The target is proteasome assembly chaperone 3 from Baetidae.

Target sequence: MIGRGKLSSRTTADVKLNSIMIDDSIEPTTVNKPTKKQENGVIFSKPINGLHTDFFINSYTDRYFIIITQTGSIGTLLSVEKDTTRVEKEVAEVYTIKVLLGKDEEDVHTAARFLAGQLDLPKPILFSFCVKDLGINVLKSILQTLKEHLN

Starting nanobody (both chains are numbered sequentially): QVQLVESGGGSVQAGGSLRLSCAASGSISSIALMGWFRQAPGKEREGVAALHVNNGSTYYANSVKGRFTVSLDNAKNTVYLQMNSLKPEDTALYYCAALTVGDGGGGGGDPRLYWGQGTQVTVSA

The predicted pose of the binder on its target:
Amino acid sequence: MIGRGKLSSRTTADVKLNSIMIDDSIEPTTVNKPTKKQENGVIFSKPINGLHTDFFINSYTDRYFIIITQTGSIGTLLSVEKDTTRVEKEVAEVYTIKVLLGKDEEDVHTAARFLAGQLDLPKPILFSFCVKDLGINVLKSILQTLKEHLN
Amino acid sequence: QVQLVESGGGSVQAGGSLRLSCAASGSISSIALMGWFRQAPGKEREGVAALHVNNGSTYYANSVKGRFTVSLDNAKNTVYLQMNSLKPEDTALYYCAALTVGDGGGGGGDPRLYWGQGTQVTVSA
């Protein structure tokens, strides 16, 4: 079955059972869906800089998958992983960023490094960004929102 | 590895409907997102619709909202794109895509995007 055996939060059966394979796009959409605890995924919406923004946060065995969209589209997909290396007897953190889909532009790289660095999660992150403006004030608001839902 | 095979393309007049299918095989348990992309001649590939396998959420380009519906039949390992009220602007090569995350059974968890070979949709005025 597509996607059923790879969830890092496999003990969280109440969120990602087979029944979620039903297409939600057919039912009337309202902004009232409650935020769920993150075991297999958390879905919520919040205005960021005055724009409706949808968030999906899911923790898989080997990484997080975080979708942030202001358009309802997927946008740019990129992977970010923190590495450590030595520079002049110091340990330095370096981020490896791979763009899987979309344009490989500086604003999404900057966004990924900023969010990954500030979140300091124990696993790599796969981001999907479809955000109109990835300026610093927007990124800080996104960061605050993510921290509230990632513990 | 994931293999994706699209079908259901063809020619139709404006206002008509088509249903695309994408059958997934291989290491499909690691798929987190499936979707449809399209590329018209001389244009860059663009996202059309996507479905989040784990929670059922769907995503659409503005140009297709209300006309296209993405769905998944997990029993058949097949994602569909129902395309209604087709317009000449929808003419393109349509690709199925699948995004894998997590440990695919020991190969390391690097995310990867797999593509089908595409199916042609032609909408005449």
């Amino acid at each position: 079955m597509i996607g059923r055996g790879k969830l890092s939060s496999r003990t969280t059966a109440d969120v990602k059972l087979n029944s979620i394979m039903i297409d939600d796009s057919i039912e009337p959409t309202t902004v009232n869906k409650p935020t769920k605890k993150q075991e297999n995924g958390v879905i919520f919406s919040k205005p960021i800089n005055g724009l409706h923004t949808d968030f999906f946060i899911n923790s898989y065995t080997d990484r997080y998958f975080i979708i942030i969209t202001q358009t309802g589209s997927i946008g740019t997909l990129l992977s970010v992983e923190k590495d450590t290396t030595r520079v002049e007897k110091e340990v330095a953190e370096v981020y490896t960023i791979k763009v899987l889909l979309g344009k490989d532009e500086e604003d999404v790289h900057t966004a990924a490094r900023f969010l990954a660095g500030q979140l300091d999660l124990p696993k790599p992150i796969l981001f999907s960004f479809c955000v109109k403006d990835l300026g610093i004030n927007v990124l800080k608001s996104i960061l605050q929102t993510l921290k509230e839902h990632l513990n | 590895q994931v293999q994706l095979v699209e079908s259901g393309g063809g020619s139709v007049q404006a206002g008509g409907s088509l249903r695309l299918s994408c059958a997934a095989s291989g290491s499909i348990s690691s798929i987190a997102l499936m979707g449809w992309f399209r590329q018209a001649p001389g244009k860059e590939r663009e996202g059309v619709a996507a479905l989040h396998v784990n929670n059922g959420s769907t995503y659409y380009a503005n140009s297709v909202k209300g006309r296209f519906t993405v769905s998944l039949d997990n029993a058949k390992n097949t994602v569909y794109l129902q395309m209604n009220s087709l317009k000449p602007e929808d003419t393109a090569l349509y690709y199925c895509a699948a995004l894998t995350v997590g440990d695919g059974g020991g190969g390391g968890g690097d995310p990867r995007l797999y593509w089908g070979q595409g199916t042609q949709v032609t909408v005449s005025a």

All structures and binding outcomes here were computed, not measured.

## Variant 1: position 50

A to V at position 50, in CDR2, was predicted to weaken binding sharply. The alanine only grazed target I74, while valine packed against it. However, the pose shifted, and binder L33 lost I74 as binder A32 lost target F65. The extra bulk probably displaced useful neighbors.

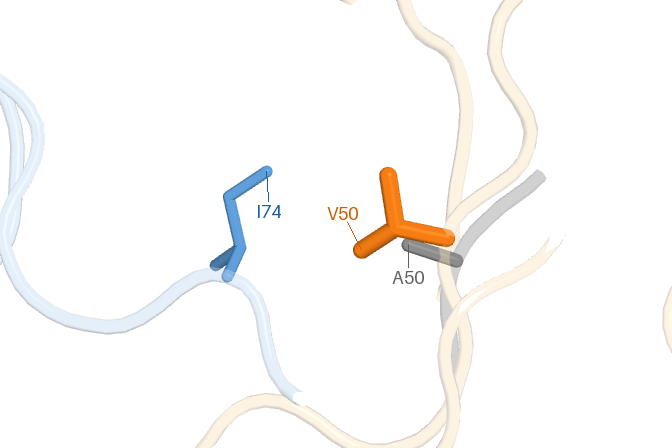
A to V at position 50 near target I74, with the old side chain gray, the new one orange and target residues blue. Throughout, dashed lines are the polar contacts of just the one model drawn; the text goes by what most predictions agree on, which may be fewer bonds.

## Variant 2: position 102

G to W at position 102, in CDR3, underperformed in silico. The glycine backbone had hydrogen-bonded to target D62, which tryptophan merely brushed in an altered pose. A large ring may suit this stretch of loop poorly.

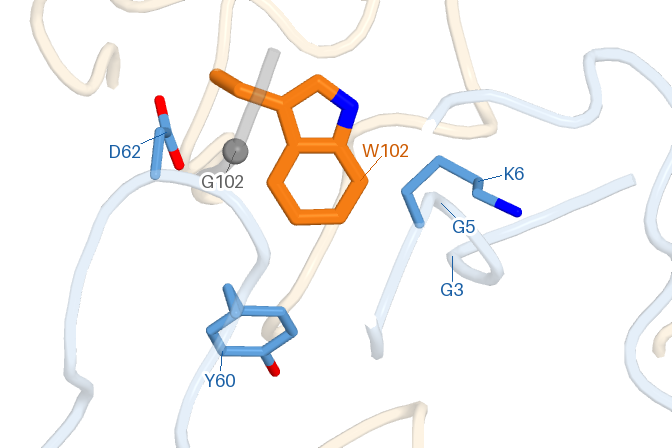
G to W at position 102, with target residues including Y60 and D62.

## Variant 3: position 105

G to V at position 105, also in CDR3, left predicted binding about the same. Neither residue made a lasting target contact, so the added hydrophobic surface apparently had no partner. The starting design remained the running best.

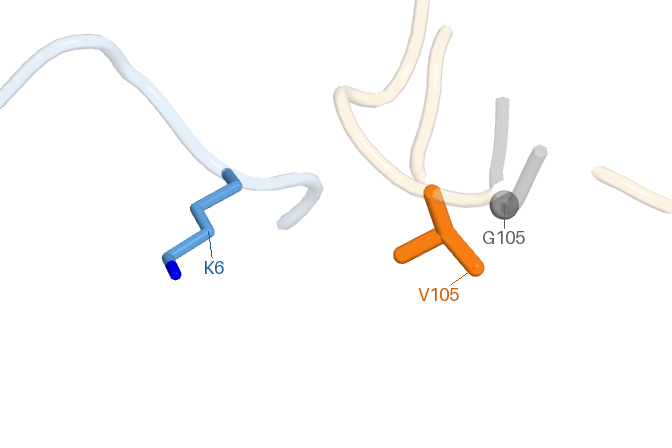
G to V at position 105, with target K6.

## Variant 4: position 56

The calculation was indifferent to G to A at position 56. This CDR2 position had no stable contact either way. Elsewhere, binder E44 gained a salt bridge to target K103 and binder I31 lost a backbone hydrogen bond to target G3. The mutation was not kept.

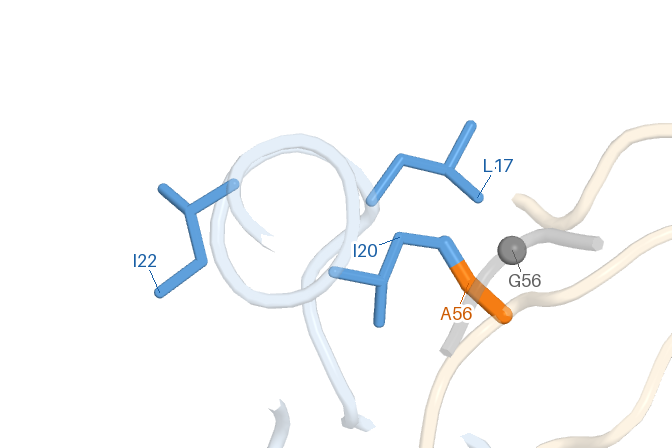
G to A at position 56, with target L17, I20 and I22.

## Variant 5: positions 29, 31 and 110

S to I at position 29, I to V at 31 and D to N at 110 were together expected to hurt. In CDR1, S29 and I31 had formed backbone hydrogen bonds with target R4 and G3. Both replacements lost touch with this N-terminal segment, as did binder I28. In CDR3, neutral N110 gave up the salt bridge to target K98. Either loss could have contributed.

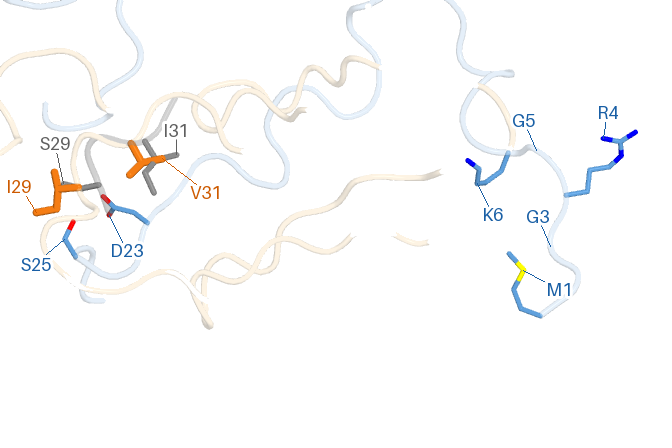
S to I at position 29 and I to V at 31, with target residues including M1, G3 and R4.

## Variant 6: positions 55, 58 and 109

Predicted binding was much weaker with N to G at position 55, T to I at 58 and G to D at 109. Binder N55 had rested on target I43, T58 had skimmed target D23, and the G109 backbone had hydrogen-bonded to target D62 and R63. The variant could not be placed reliably. An aspartate near D62 might be repelled, but no mutation could be singled out.

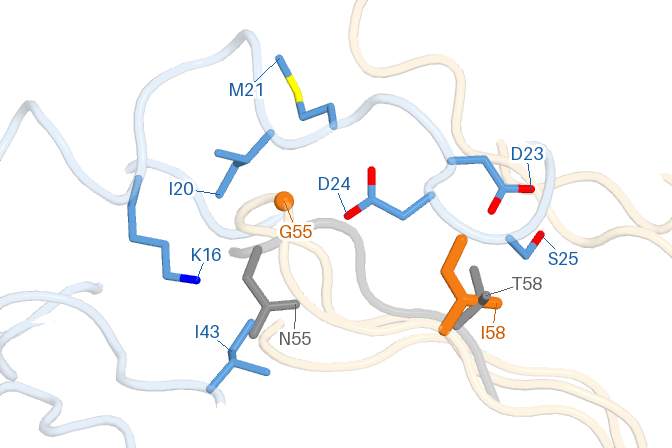
N to G at position 55 and T to I at 58, laid onto the earlier design's pose, with target residues including D23 and I43.

## Variant 7: positions 57 and 113

S to V at position 57 and L to V at 113 were jointly predicted to strengthen binding. In CDR2, valine packed against target I43, which serine had scarcely reached, plausibly a better match for that hydrophobic side chain. In CDR3, position 113 traded target L101 for L100. The pose moved, adding the salt bridge from binder E44 to target K103 but taking binder A32 off target Y60 and F65. This became the running best.

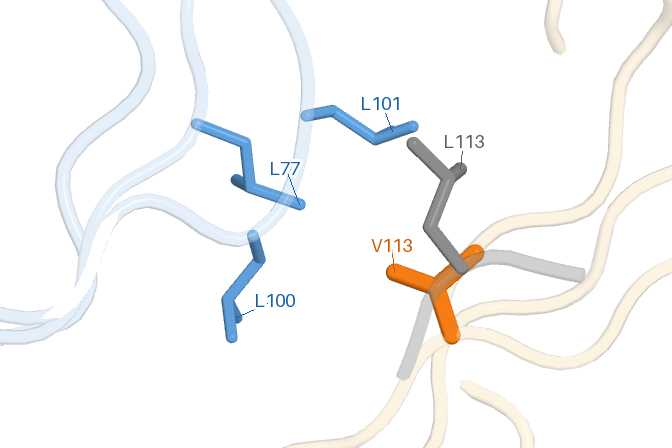
L to V at position 113, with target L77, L100 and L101.

## Variant 8: positions 32, 55 and 110

The calculation favored the combination of A to I at position 32, N to Q at 55 and D to E at 110. In CDR1, isoleucine packed against target Y60 and F65, rings that alanine had hardly reached. The longer Q55 lay against target F56 and hydrogen-bonded to the backbone of target E39. E110 kept the salt bridge to target K98, still near the like charge of target E81.

Better reach at 32 and 55 may explain the gain, though neither was tested alone. All three mutations joined the running best.

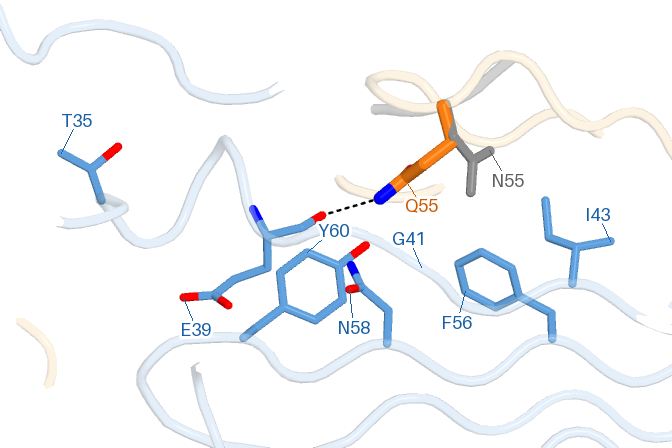
N to Q at position 55, with target residues including E39 and F56.

## Variant 9: positions 57, 104 and 110

V to M at position 57, G to P at 104 and E to L at 110 made little difference in silico. Methionine reached target F56 as well as I43, and proline met target T61. Leucine gave up the K98 salt bridge, and binder H52 came off target F65. Gains and losses may have cancelled, and the salt bridge did not appear indispensable. None of the three was retained.

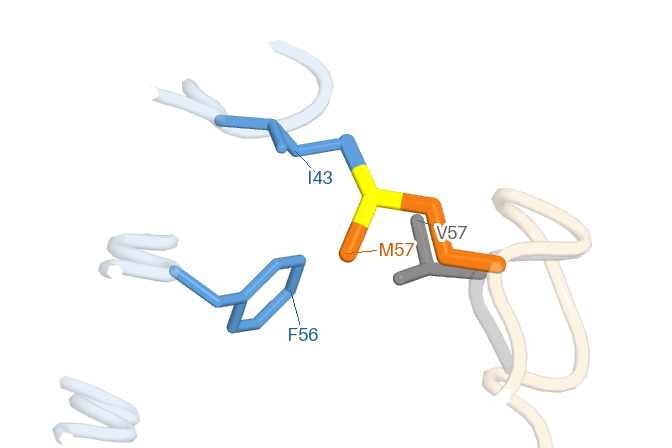
V to M at position 57, with target I43 and F56.

## Variant 10: position 33

L to P at position 33, in CDR1, was strongly disfavored by the calculation. Leucine had packed against target I74, and with proline no dependable pose emerged. Proline is shorter, restricts the backbone and lacks an amide hydrogen, so it may have disturbed both the contact and the local fold.

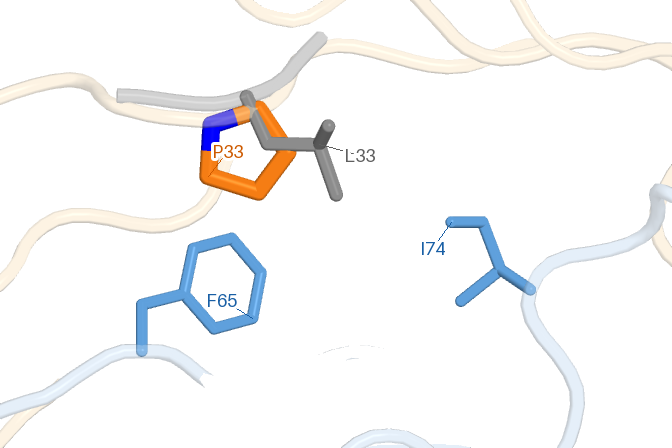
L to P at position 33, laid onto the earlier design's pose, with target F65 and I74.

## Variant 11: position 52

H to L at position 52, in CDR2, outperformed the running best in silico. Histidine had contacted target F56 and F65, and leucine kept both while adding I67. A nonpolar, aliphatic side chain likely suits this hydrophobic strand surface better than a polar ring. As the pose adjusted, binder I28 also regained its contacts with target M1, I2 and G3. The mutation was carried forward.

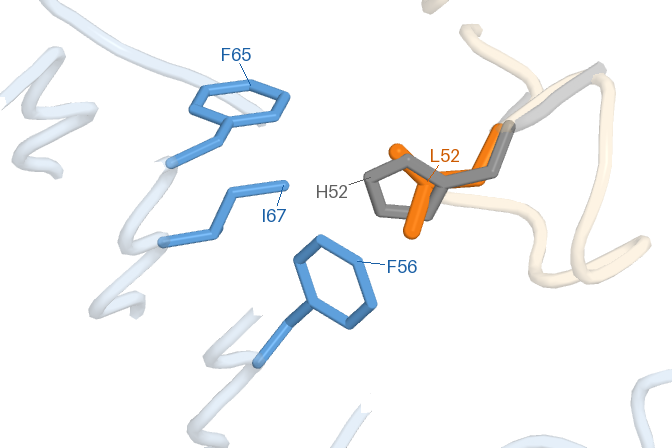
H to L at position 52, with the old binder laid onto the new pose beside target F56, F65 and I67.

## Variant 12: positions 51, 52 and 59

Three CDR2 mutations, L to F at position 51, L to F at 52 and Y to W at 59, were expected to hurt considerably. Position 51 made no lasting target contact with either residue. F52 held target F65 and I67 but lost F56, while W59 picked up F56 and lost I74. Three larger side chains may have crowded the region, although their effects could not be separated.

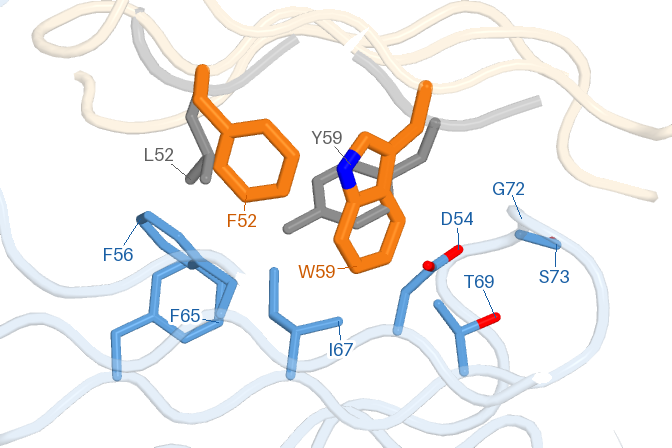
Y to W at position 59 and L to F at 52, with target residues including F56, F65 and I67.

## Variant 13: positions 53 and 103

With V to L at position 53 and D to P at 103, predicted binding was essentially unchanged. Binder V53 had packed against target I2 and G3, and D103 had hydrogen-bonded to target T61. Neither replacement held a contact, and binder I28 let go of the target's N-terminus. The contacts do not explain why this cost so little. The running best stayed.

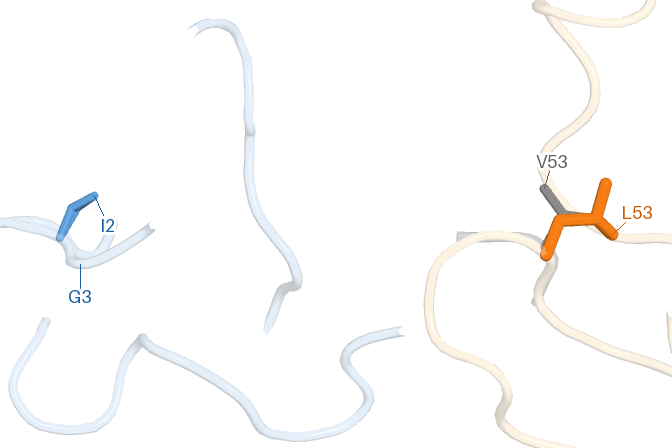
V to L at position 53, with target I2 and G3.

## Variant 14: positions 28, 59 and 101

I to L at position 28, Y to D at 59 and V to D at 101 underperformed badly in silico. Binder I28 had contacted target M1, I2 and G3, Y59 had covered target I67, T69, G72 and I74, and V101 had leaned on target R63. No trustworthy pose was found. Putting a charge on the largely nonpolar patch under Y59 is a plausible but unisolated cause.

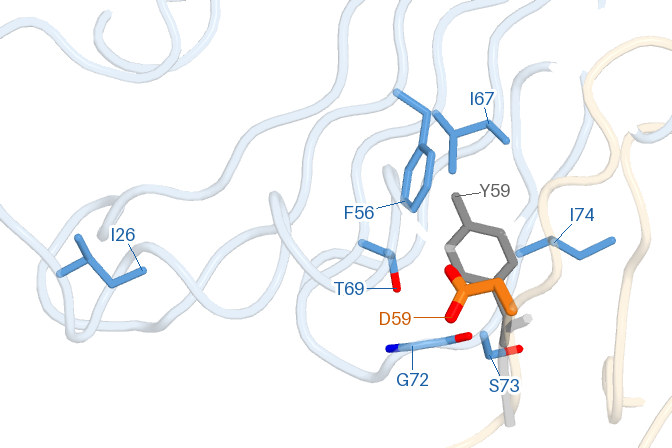
Y to D at position 59, with target residues including I67, T69, G72 and I74.

## Variant 15: positions 51, 99 and 110

L to W at position 51, L to Y at 99 and E to Q at 110 were predicted to weaken binding greatly. In CDR3, L99 had nestled against target F65, L77 and L126, whereas tyrosine kept only L77. Q110 lost the K98 salt bridge, and W51 made no stable contact. Since variant 9 tolerated losing that bridge, the bulky aromatics seem likelier causes.

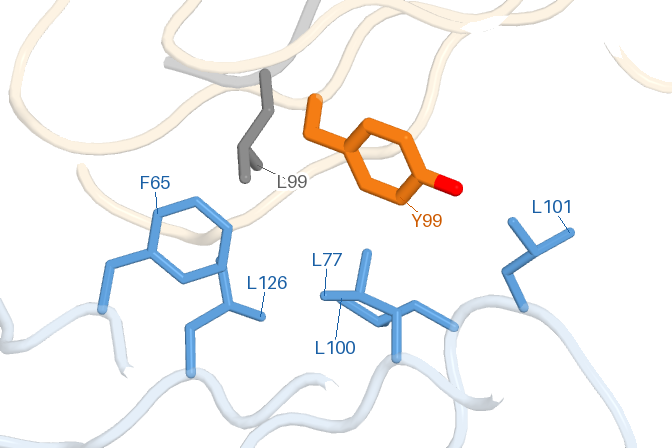
L to Y at position 99, with target residues including F65, L77 and L126.

## The overall best design

Variant 11 was the overall best, combining I32, L52, Q55, V57, E110 and V113. Its predicted binding was much stronger than the starting design's, and its interface was modelled with confidence.

Final sequence: QVQLVESGGGSVQAGGSLRLSCAASGSISSIILMGWFRQAPGKEREGVAALLVNQGVTYYANSVKGRFTVSLDNAKNTVYLQMNSLKPEDTALYYCAALTVGDGGGGGGEPRVYWGQGTQVTVSA

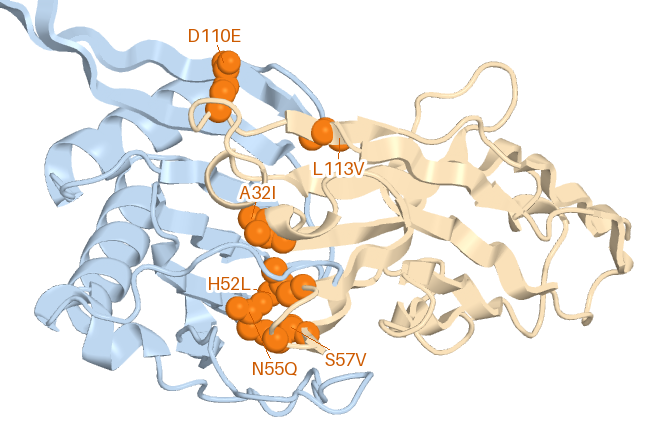
The final complex, with the target pale blue, the binder pale orange and side chains that differ from the start as orange spheres.

The predictions favored covering the target's hydrophobic strands with medium-sized aliphatic side chains: binder L52 on target F56, F65 and I67, I32 on Y60 and F65, V57 on I43, and L99 on F65, L77 and L126. Of these substitutions, only L52 was shown to help on its own. Around target I74, the preferred arrangement was binder L33, Y59 and a small A50. Binder F37, P111, V113 and W115 covered target L100 and L101.

Polar contacts completed the modelled interface, with CDR1 backbone bonds to the target's N-terminus, binder Q55 reaching a target loop backbone, and binder E44 and E110 pairing with target K103 and K98. These seemed more negotiable, since some were lost at little predicted cost.

The calculations argued against valine at binder position 50, proline at 33 and tryptophan at 102. On evidence from combined mutations only, they also discouraged aromatics at 51, 52 and 99, and tryptophan or aspartate at 59.